The target is a RelE/StbE family mRNA interferase toxin from a type II toxin-antitoxin system of Hyphomicrobiales.

Target sequence: MPTRTRTAVYPCATSGKSSALNISFTADALADLENIHGFISEHDRQSAQNTIARILQSIAMLEQFPLIGRPGRVRSTRELTIPGLPYFAVYRIASETEVDVIGVLHTRMIYPRQDH

Starting nanobody, numbered sequentially along the chain: QVQLQESGGGLVQAGGSLRLSCAASGNILFIIKMGWYRQAPGKERELVAGIEGDGNTNYADSVKGRFTISRDNAKNTVYLQMNSLKPEDTAVYYCAVLGVSSDGNGRIRWYWGQGTQVTVSS

Backbone model:
């Protein structure tokens, strides 16, 4: 398991594409990341940058392991717990080539989101 | 647009040292990890060193103990300290950044610099 994550971290020089998935963030998910960064930055900017990088590094694993998250509380979504942090990512497998991250939430926040 | 600007390359005698810098600028929202690749004439581009968001580093076997990667998150800048340089280190060195930009469709993408020449003479 650890050796496969290293292969996904740094690209090879080869031009051949194979099983790689694109990982895209919805506007809501980007806003979640910006809010997490902003909240932590009020106390420690270095910690905010490190936290975001760790969240995104975990999400980047979905390129090779799109099913690593658990089936989500919302239909057709999955949830990826971020190791060592009180956050999880909500995502869906949109196609054979696309994973959409639709939220990044603190584990103590109310989810699913209320649309009002 | 995300732009990566490398500097610090040049000509140096074997046994010498160089320090490369790469600053990421533009509409980059988040940087996940940064790294250095190199490509010598007639060879494939290879990973030299990488630094992850949590500070973990990774080096090619050929440079371990001689090269040190570091970063300055406040400046979105990655450095490669190259000591005990050998003629076989001669290559174009490329900065690479894995990140998310405000104008890149919200995708995780690798961004690449234009490269800086390092030449080690005997």
């Amino acid at each position: 398991m650890p050796t496969r994550t290293r292969t996904a971290v740094y690209p090879c020089a080869t031009s051949g594409k194979s099983s790689a998935l694109n990982i895209s963030f919805t506007a809501d998910a980007l806003a979640d990341l910006e809010n997490i960064h902003g909240f932590i930055s009020e106390h420690d900017r270095q910690s905010a940058q490190n936290t975001i990088a760790r969240i995104l590094q975990s999400i980047a694993m979905l390129e090779q392991f799109p099913l690593i998250g658990r089936p989500g509380r919302v239909r057709s979504t999955r949830e990826l717990t971020i190791p060592g942090l009180p956050y999880f990512a909500v995502y869906r497998i949109a196609s054979e080539t696309e994973v959409d991250v639709i939220g990044v939430l603190h584990t103590r926040m109310i989810y699913p989101r209320q649309d009002h | 647009q995300v732009q990566l600007q490398e500097s610090g390359g040049g000509l140096v005698q074997a046994g010498g040292s160089l320090r490369l810098s790469c600053a990421a600028s533009g509409n980059i929202l988040f940087i996940i990890k940064m790294g250095w690749y190199r490509q010598a004439p007639g060879k494939e581009r290879e990973l030299v060193a990488g630094i992850e968001g949590d500070g973990n580093t990774n080096y090619a076997d050929s440079v371990k103990g001689r090269f040190t990667i570091s970063r300055d998150n406040a400046k979105n800048t990655v450095y490669l300290q190259m000591n005990s340089l050998k003629p076989e280190d001669t290559a174009v060195y490329y900065c690479a950044v894995l990140g998310v930009s405000s104008d890149g469709n919200g995708r995780i993408r690798w961004y690449w610099g234009q490269g800086t020449q390092v030449t080690v003479s005997s």

All structures and outcomes here are computed predictions, and no binding was measured.

The first mutant combines F30L in CDR1 with D54T in CDR2, and predicted affinity falls steeply. In the starting template, binder F30 rests against target helix residues L33, E34, I52 and L56, while binder D54 only grazes target R54. Leucine may be too small for this mostly hydrophobic patch, but the mutant cannot be placed reliably, so its contacts are unknown.

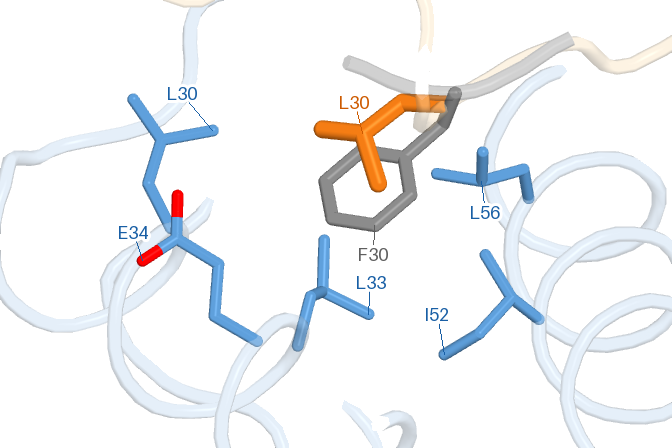
Binder swap F30L, with the old side chain gray, the new one orange, and target L30, L33, E34, I52 and L56 blue. In every panel, a dashed line is a polar contact in that particular model; only those that persist from model to model count as bonds in the text.

Pairing F30I with K33F, both in CDR1, is expected to give a far weaker binder. The swaps remove the same ring, along with a lysine that lies against target Y10. No dependable binding geometry emerges, and either change could be responsible.

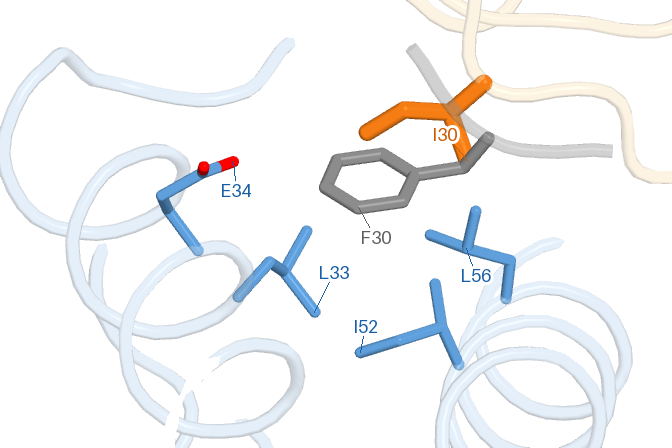
Binder swap F30I beside target L33, E34, I52 and L56.

With E52I in CDR2 and W110Y in CDR3, predicted affinity falls. Isoleucine touches target Q57 but cannot form the glutamate's hydrogen bond to it. Tyrosine reaches target P11, whereas the larger tryptophan also covers target Y10. Hydrogen bonds from binder Y37 and I51 to that stretch disappear too.

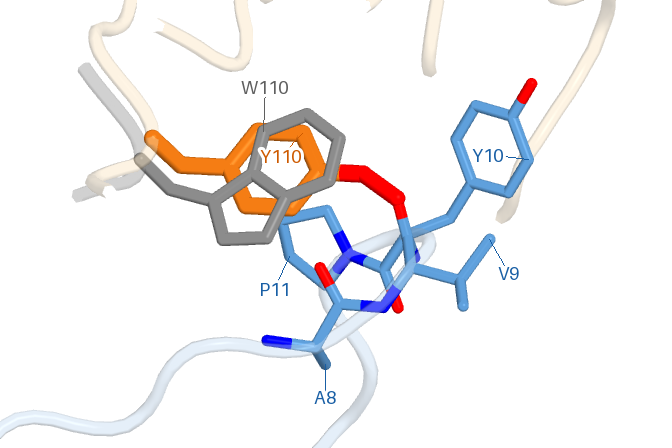
Binder swap W110Y near target A8, V9, Y10 and P11.

E52I together with the CDR3 swap R107K is expected to make a weaker binder. The arginine lies along target N22 and S24, hydrogen-bonds to S24 and forms a salt bridge with target E98. Lysine keeps only a contact with S24, suggesting that charge alone cannot replace the guanidinium group. Binder I52 also scarcely reaches target Q57, so the cost may be shared.

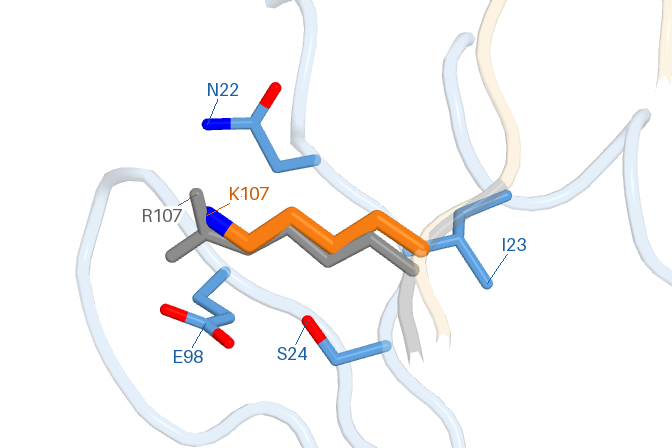
Binder swap R107K against target N22, I23, S24 and E98.

L29I in CDR1 and I108M in CDR3 leave predicted affinity about level. Methionine reproduces the isoleucine's backbone hydrogen bond to target I23 and its contacts with target I23, F25 and A60, so this site seems to accept either hydrophobic shape. Binder position 29 loses touch with target L30. The starting design remains the template.

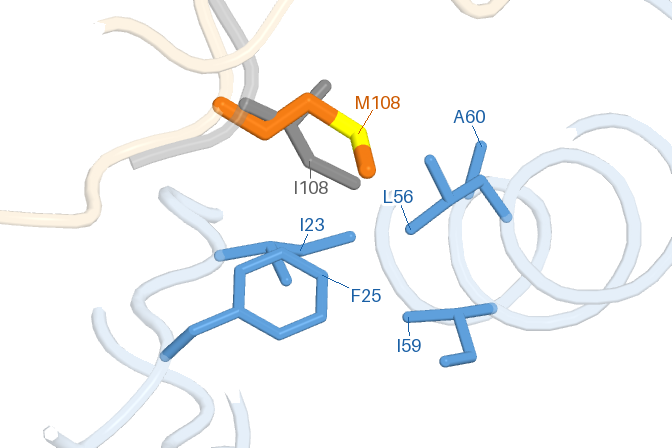
Binder swap I108M among target I23, F25, L56, I59 and A60.

A mutant carrying I31L in CDR1 and E52T is expected to bind about as well as the template, and is set aside. Binder position 31 gives up a marginal contact with target A53. Threonine leans on target Q57 without the glutamate's hydrogen bond, but binder D54 now supplies one, which may compensate.

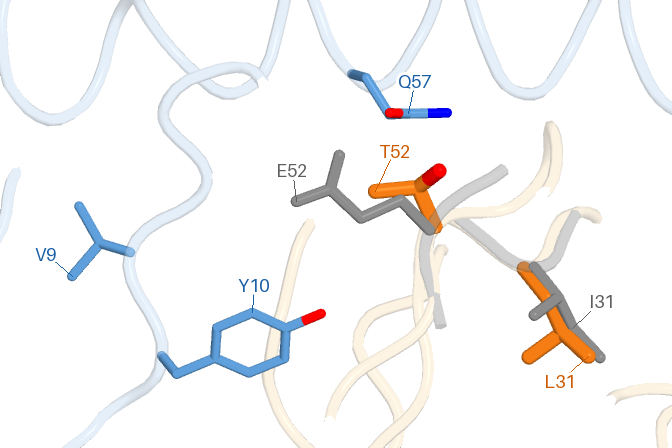
Binder swaps E52T and I31L, shown with target V9, Y10 and Q57.

When F30N accompanies G106Q in CDR3, predicted affinity falls sharply. Small, polar asparagine is a plausible mismatch for target L33, I52 and L56. The template's G106 shares a backbone hydrogen bond with target F25, but the mutant complex is too uncertain to show whether that survives.

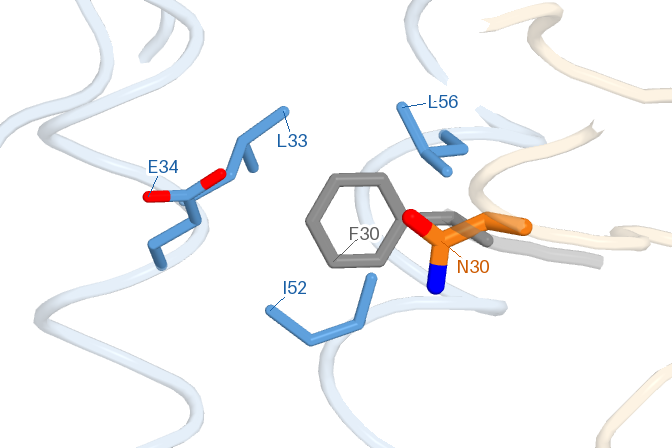
Binder swap F30N beside target L33, E34, I52 and L56.

With N105R and W110R, both in CDR3, predicted affinity rises. Where the asparagine merely brushes target S24, binder R105 forms a salt bridge with target D100. Binder R110 leaves target Y10 and P11 for contact with target A13 and a salt bridge to target E63. The nanobody shifts, shedding the contacts of its framework residues Y37 and L47. Pairing with acidic side chains apparently outweighs those losses, though neither swap is tested alone. This mutant becomes the template.

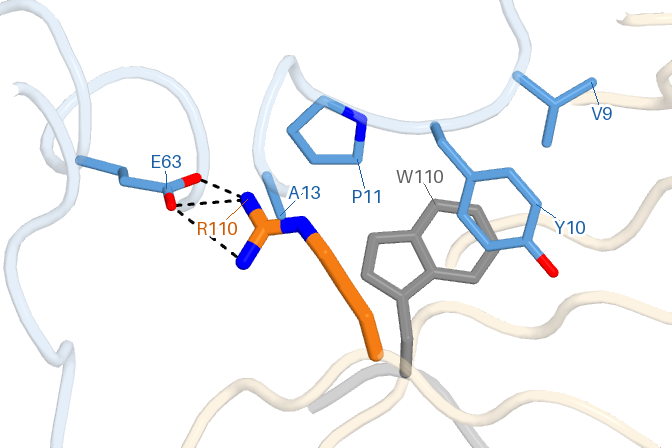
Binder swap W110R with target Y10, P11, A13 and E63.

G53M in CDR2 and A96V in CDR3 make little difference to predicted affinity. Methionine settles against target Q49 and A53, on a helix the glycine only skims, while valine loses the alanine's contact and backbone hydrogen bond with target Y10. Gain and loss may cancel as the binder repositions, and neither swap is kept.

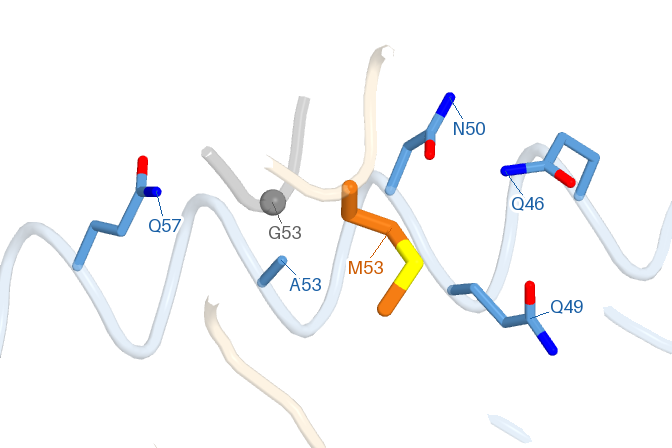
Binder swap G53M along target Q46, Q49, N50, A53 and Q57.

The single swap G106V is expected to yield a stronger binder. Valine preserves the backbone hydrogen bond with target F25 and adds a nonpolar side chain against that residue, which probably explains the gain. The binder also moves, bringing its R107 against target S24. V106 joins the template.

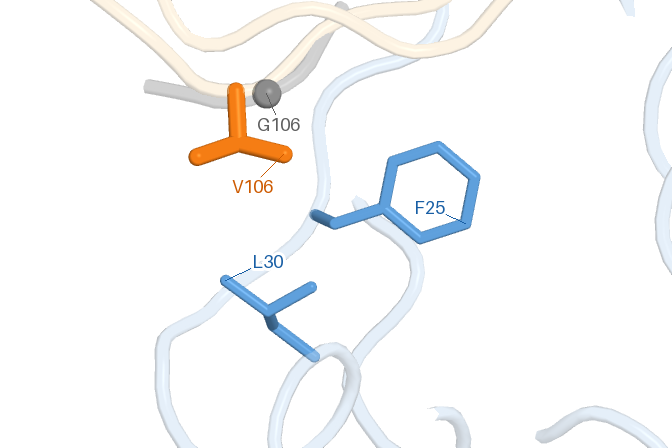
Binder swap G106V next to target F25 and L30.

Next come F30Y and E52T, and predicted affinity rises. Tyrosine retains the phenylalanine's contacts with target L33, I52 and L56, consistent with a preference for an aromatic ring. Threonine stays against target Q57, and binder D54 again gains a hydrogen bond to that glutamine. E52T was part of a neutral pair on an earlier template, so credit cannot be assigned cleanly. Both swaps are carried forward.

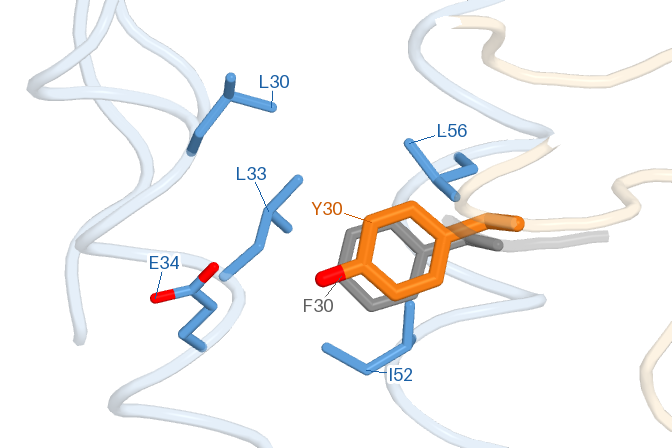
Binder swap F30Y among target L30, L33, E34, I52 and L56.

The mutant with I32A in CDR1 and D54E is expected to be a weaker binder. Alanine still meets target L56, but a backbone hydrogen bond replaces the isoleucine's packing against target Q57. Glutamate keeps the aspartate's contacts with target N50, R54 and Q57. Lost hydrophobic bulk is a plausible cause, although the longer acid may contribute.

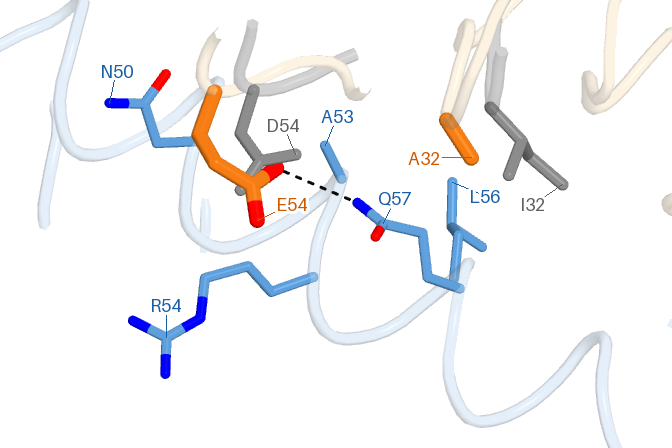
Binder swaps D54E and I32A with target N50, R54, L56 and Q57.

Combining T52D with L98F in CDR3 makes predicted affinity fall a long way. Phenylalanine meets target A60 more fully than leucine does, but aspartate nearly loses target Q57. The binder shifts, and its D54 gives up both target N50 and the hydrogen bond to Q57. Repulsion between neighbouring aspartates or crowding by the ring could be at work.

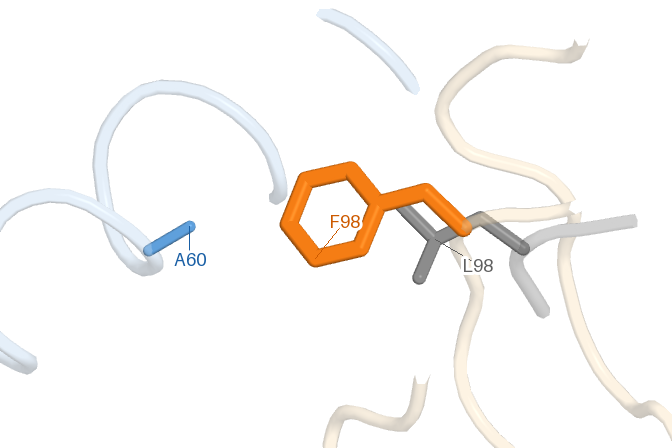
Binder swap L98F beside target A60.

L98D and V106K are expected to produce a weaker binder. Aspartate loses the leucine's faint contact with target A60. Lysine keeps the backbone bond to target F25 and a contact with target L30, but lacks the valine's packing against F25. Both swaps put charge near nonpolar surface, which is probably unfavorable.

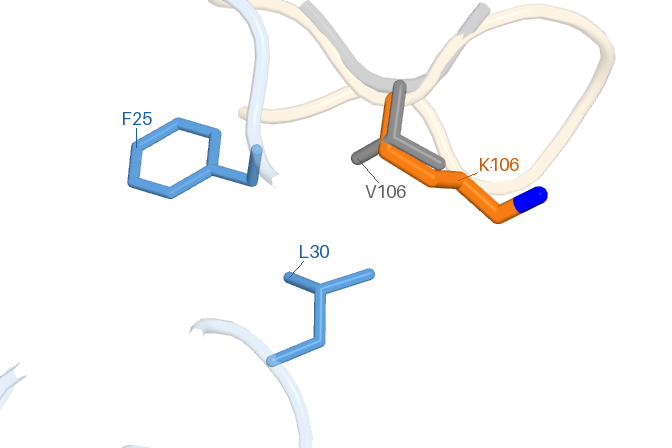
Binder swap V106K next to target F25 and L30.

For D54Y with R105F, the fall in predicted affinity is large. Tyrosine lies against target N50, A53 and R54 but lacks the hydrogen bond to target Q57, from which binder T52 also parts. Phenylalanine hardly reaches target S24 and cannot replace the arginine's salt bridges to target E98 and D100. Rings seem poor substitutes for these polar links.

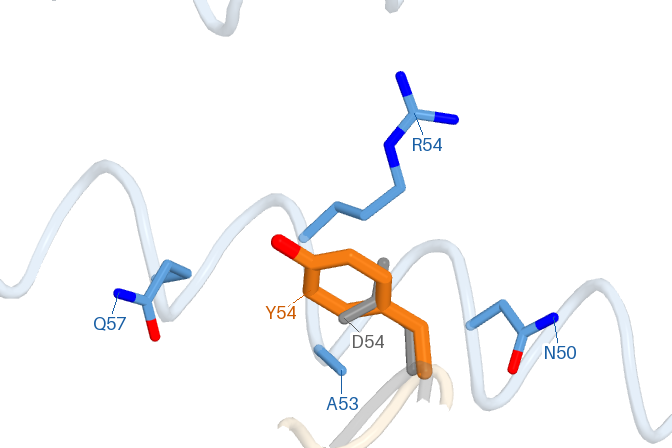
Binder swap D54Y near target N50, A53, R54 and Q57.

Joining I32M to D54Y is expected to give a much weaker binder. Methionine maintains the contacts with target L56 and Q57, while tyrosine turns toward target Q46 and N50. Binder positions 52 and 54 again lose Q57. Because this happens with binder R105 retained, suspicion falls on the tyrosine.

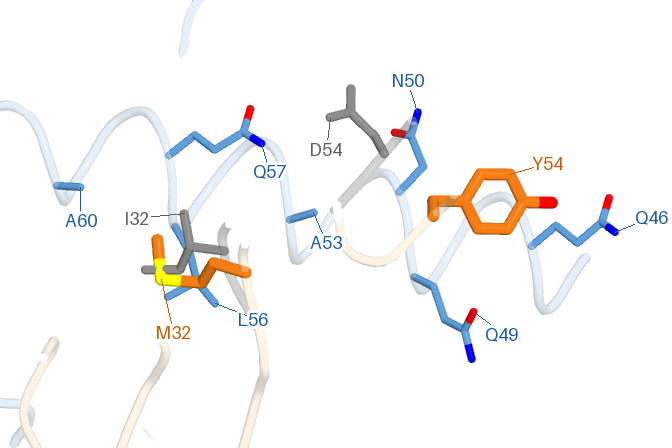
Binder swaps D54Y and I32M with target Q46, N50, L56 and Q57.

After V100T and R107S in CDR3, predicted affinity falls. Threonine, shaped like valine but more polar, keeps target L56 and loses target F25. Serine still touches target S24 but forfeits the hydrogen bond there, the contacts with target N22 and I23, and the salt bridge to target E98. Binder Y30 also slips off target L33. Either swap could account for the decline.

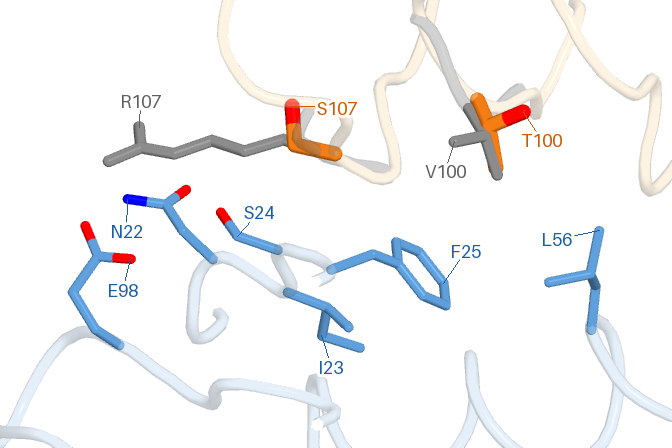
Binder swaps R107S and V100T with target N22, S24, F25, L56 and E98.

L98M alone leaves predicted affinity essentially unchanged. Leucine only grazes target A60, and methionine does the same to target A60 and E63, so neither appears to contribute much. The template keeps its leucine.

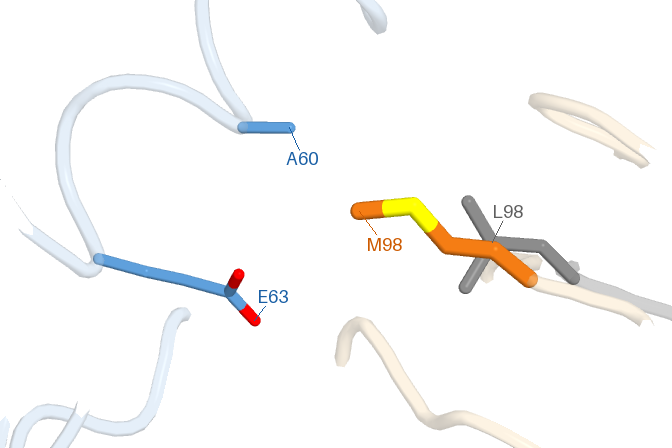
Binder swap L98M near target A60 and E63.

The best design overall carries F30Y, E52T, N105R, G106V and W110R. Its interface is modelled with confidence, and it is expected to be a far stronger binder than the starting nanobody.

Final sequence: QVQLQESGGGLVQAGGSLRLSCAASGNILYIIKMGWYRQAPGKERELVAGITGDGNTNYADSVKGRFTISRDNAKNTVYLQMNSLKPEDTAVYYCAVLGVSSDGRVRIRRYWGQGTQVTVSS

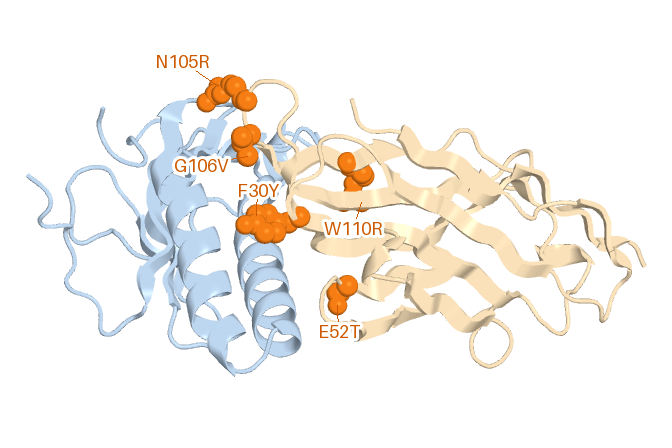
The final complex, with the target pale blue, the binder pale orange and side chains that differ from the start as orange spheres.

The predictions favor a binder that engages both the target's helices and its strands. Against the helices, they favor an aromatic ring at binder position 30 for target L33, I52 and L56, and a sizeable hydrophobic residue at 32. Compact binder T52 and acidic D54 meet target Q57, with D54 supplying the hydrogen bond.

Along the strands, binder V106 and I108 pair their backbones with target F25 and I23 and, with binder V100, provide nonpolar cover for F25. Arginines at binder 105 and 107 match the target's acidic E98 and D100. Binder R110 arrives with R105 but is not among the final contacts, so its own value is uncertain.

The changes to avoid in the binder, mostly inferred from paired swaps, are nonaromatic residues at 30, alanine at 32, isoleucine or aspartate at 52, tyrosine at 54, added polarity at 100 or 106, and loss of the arginine at 105 or 107.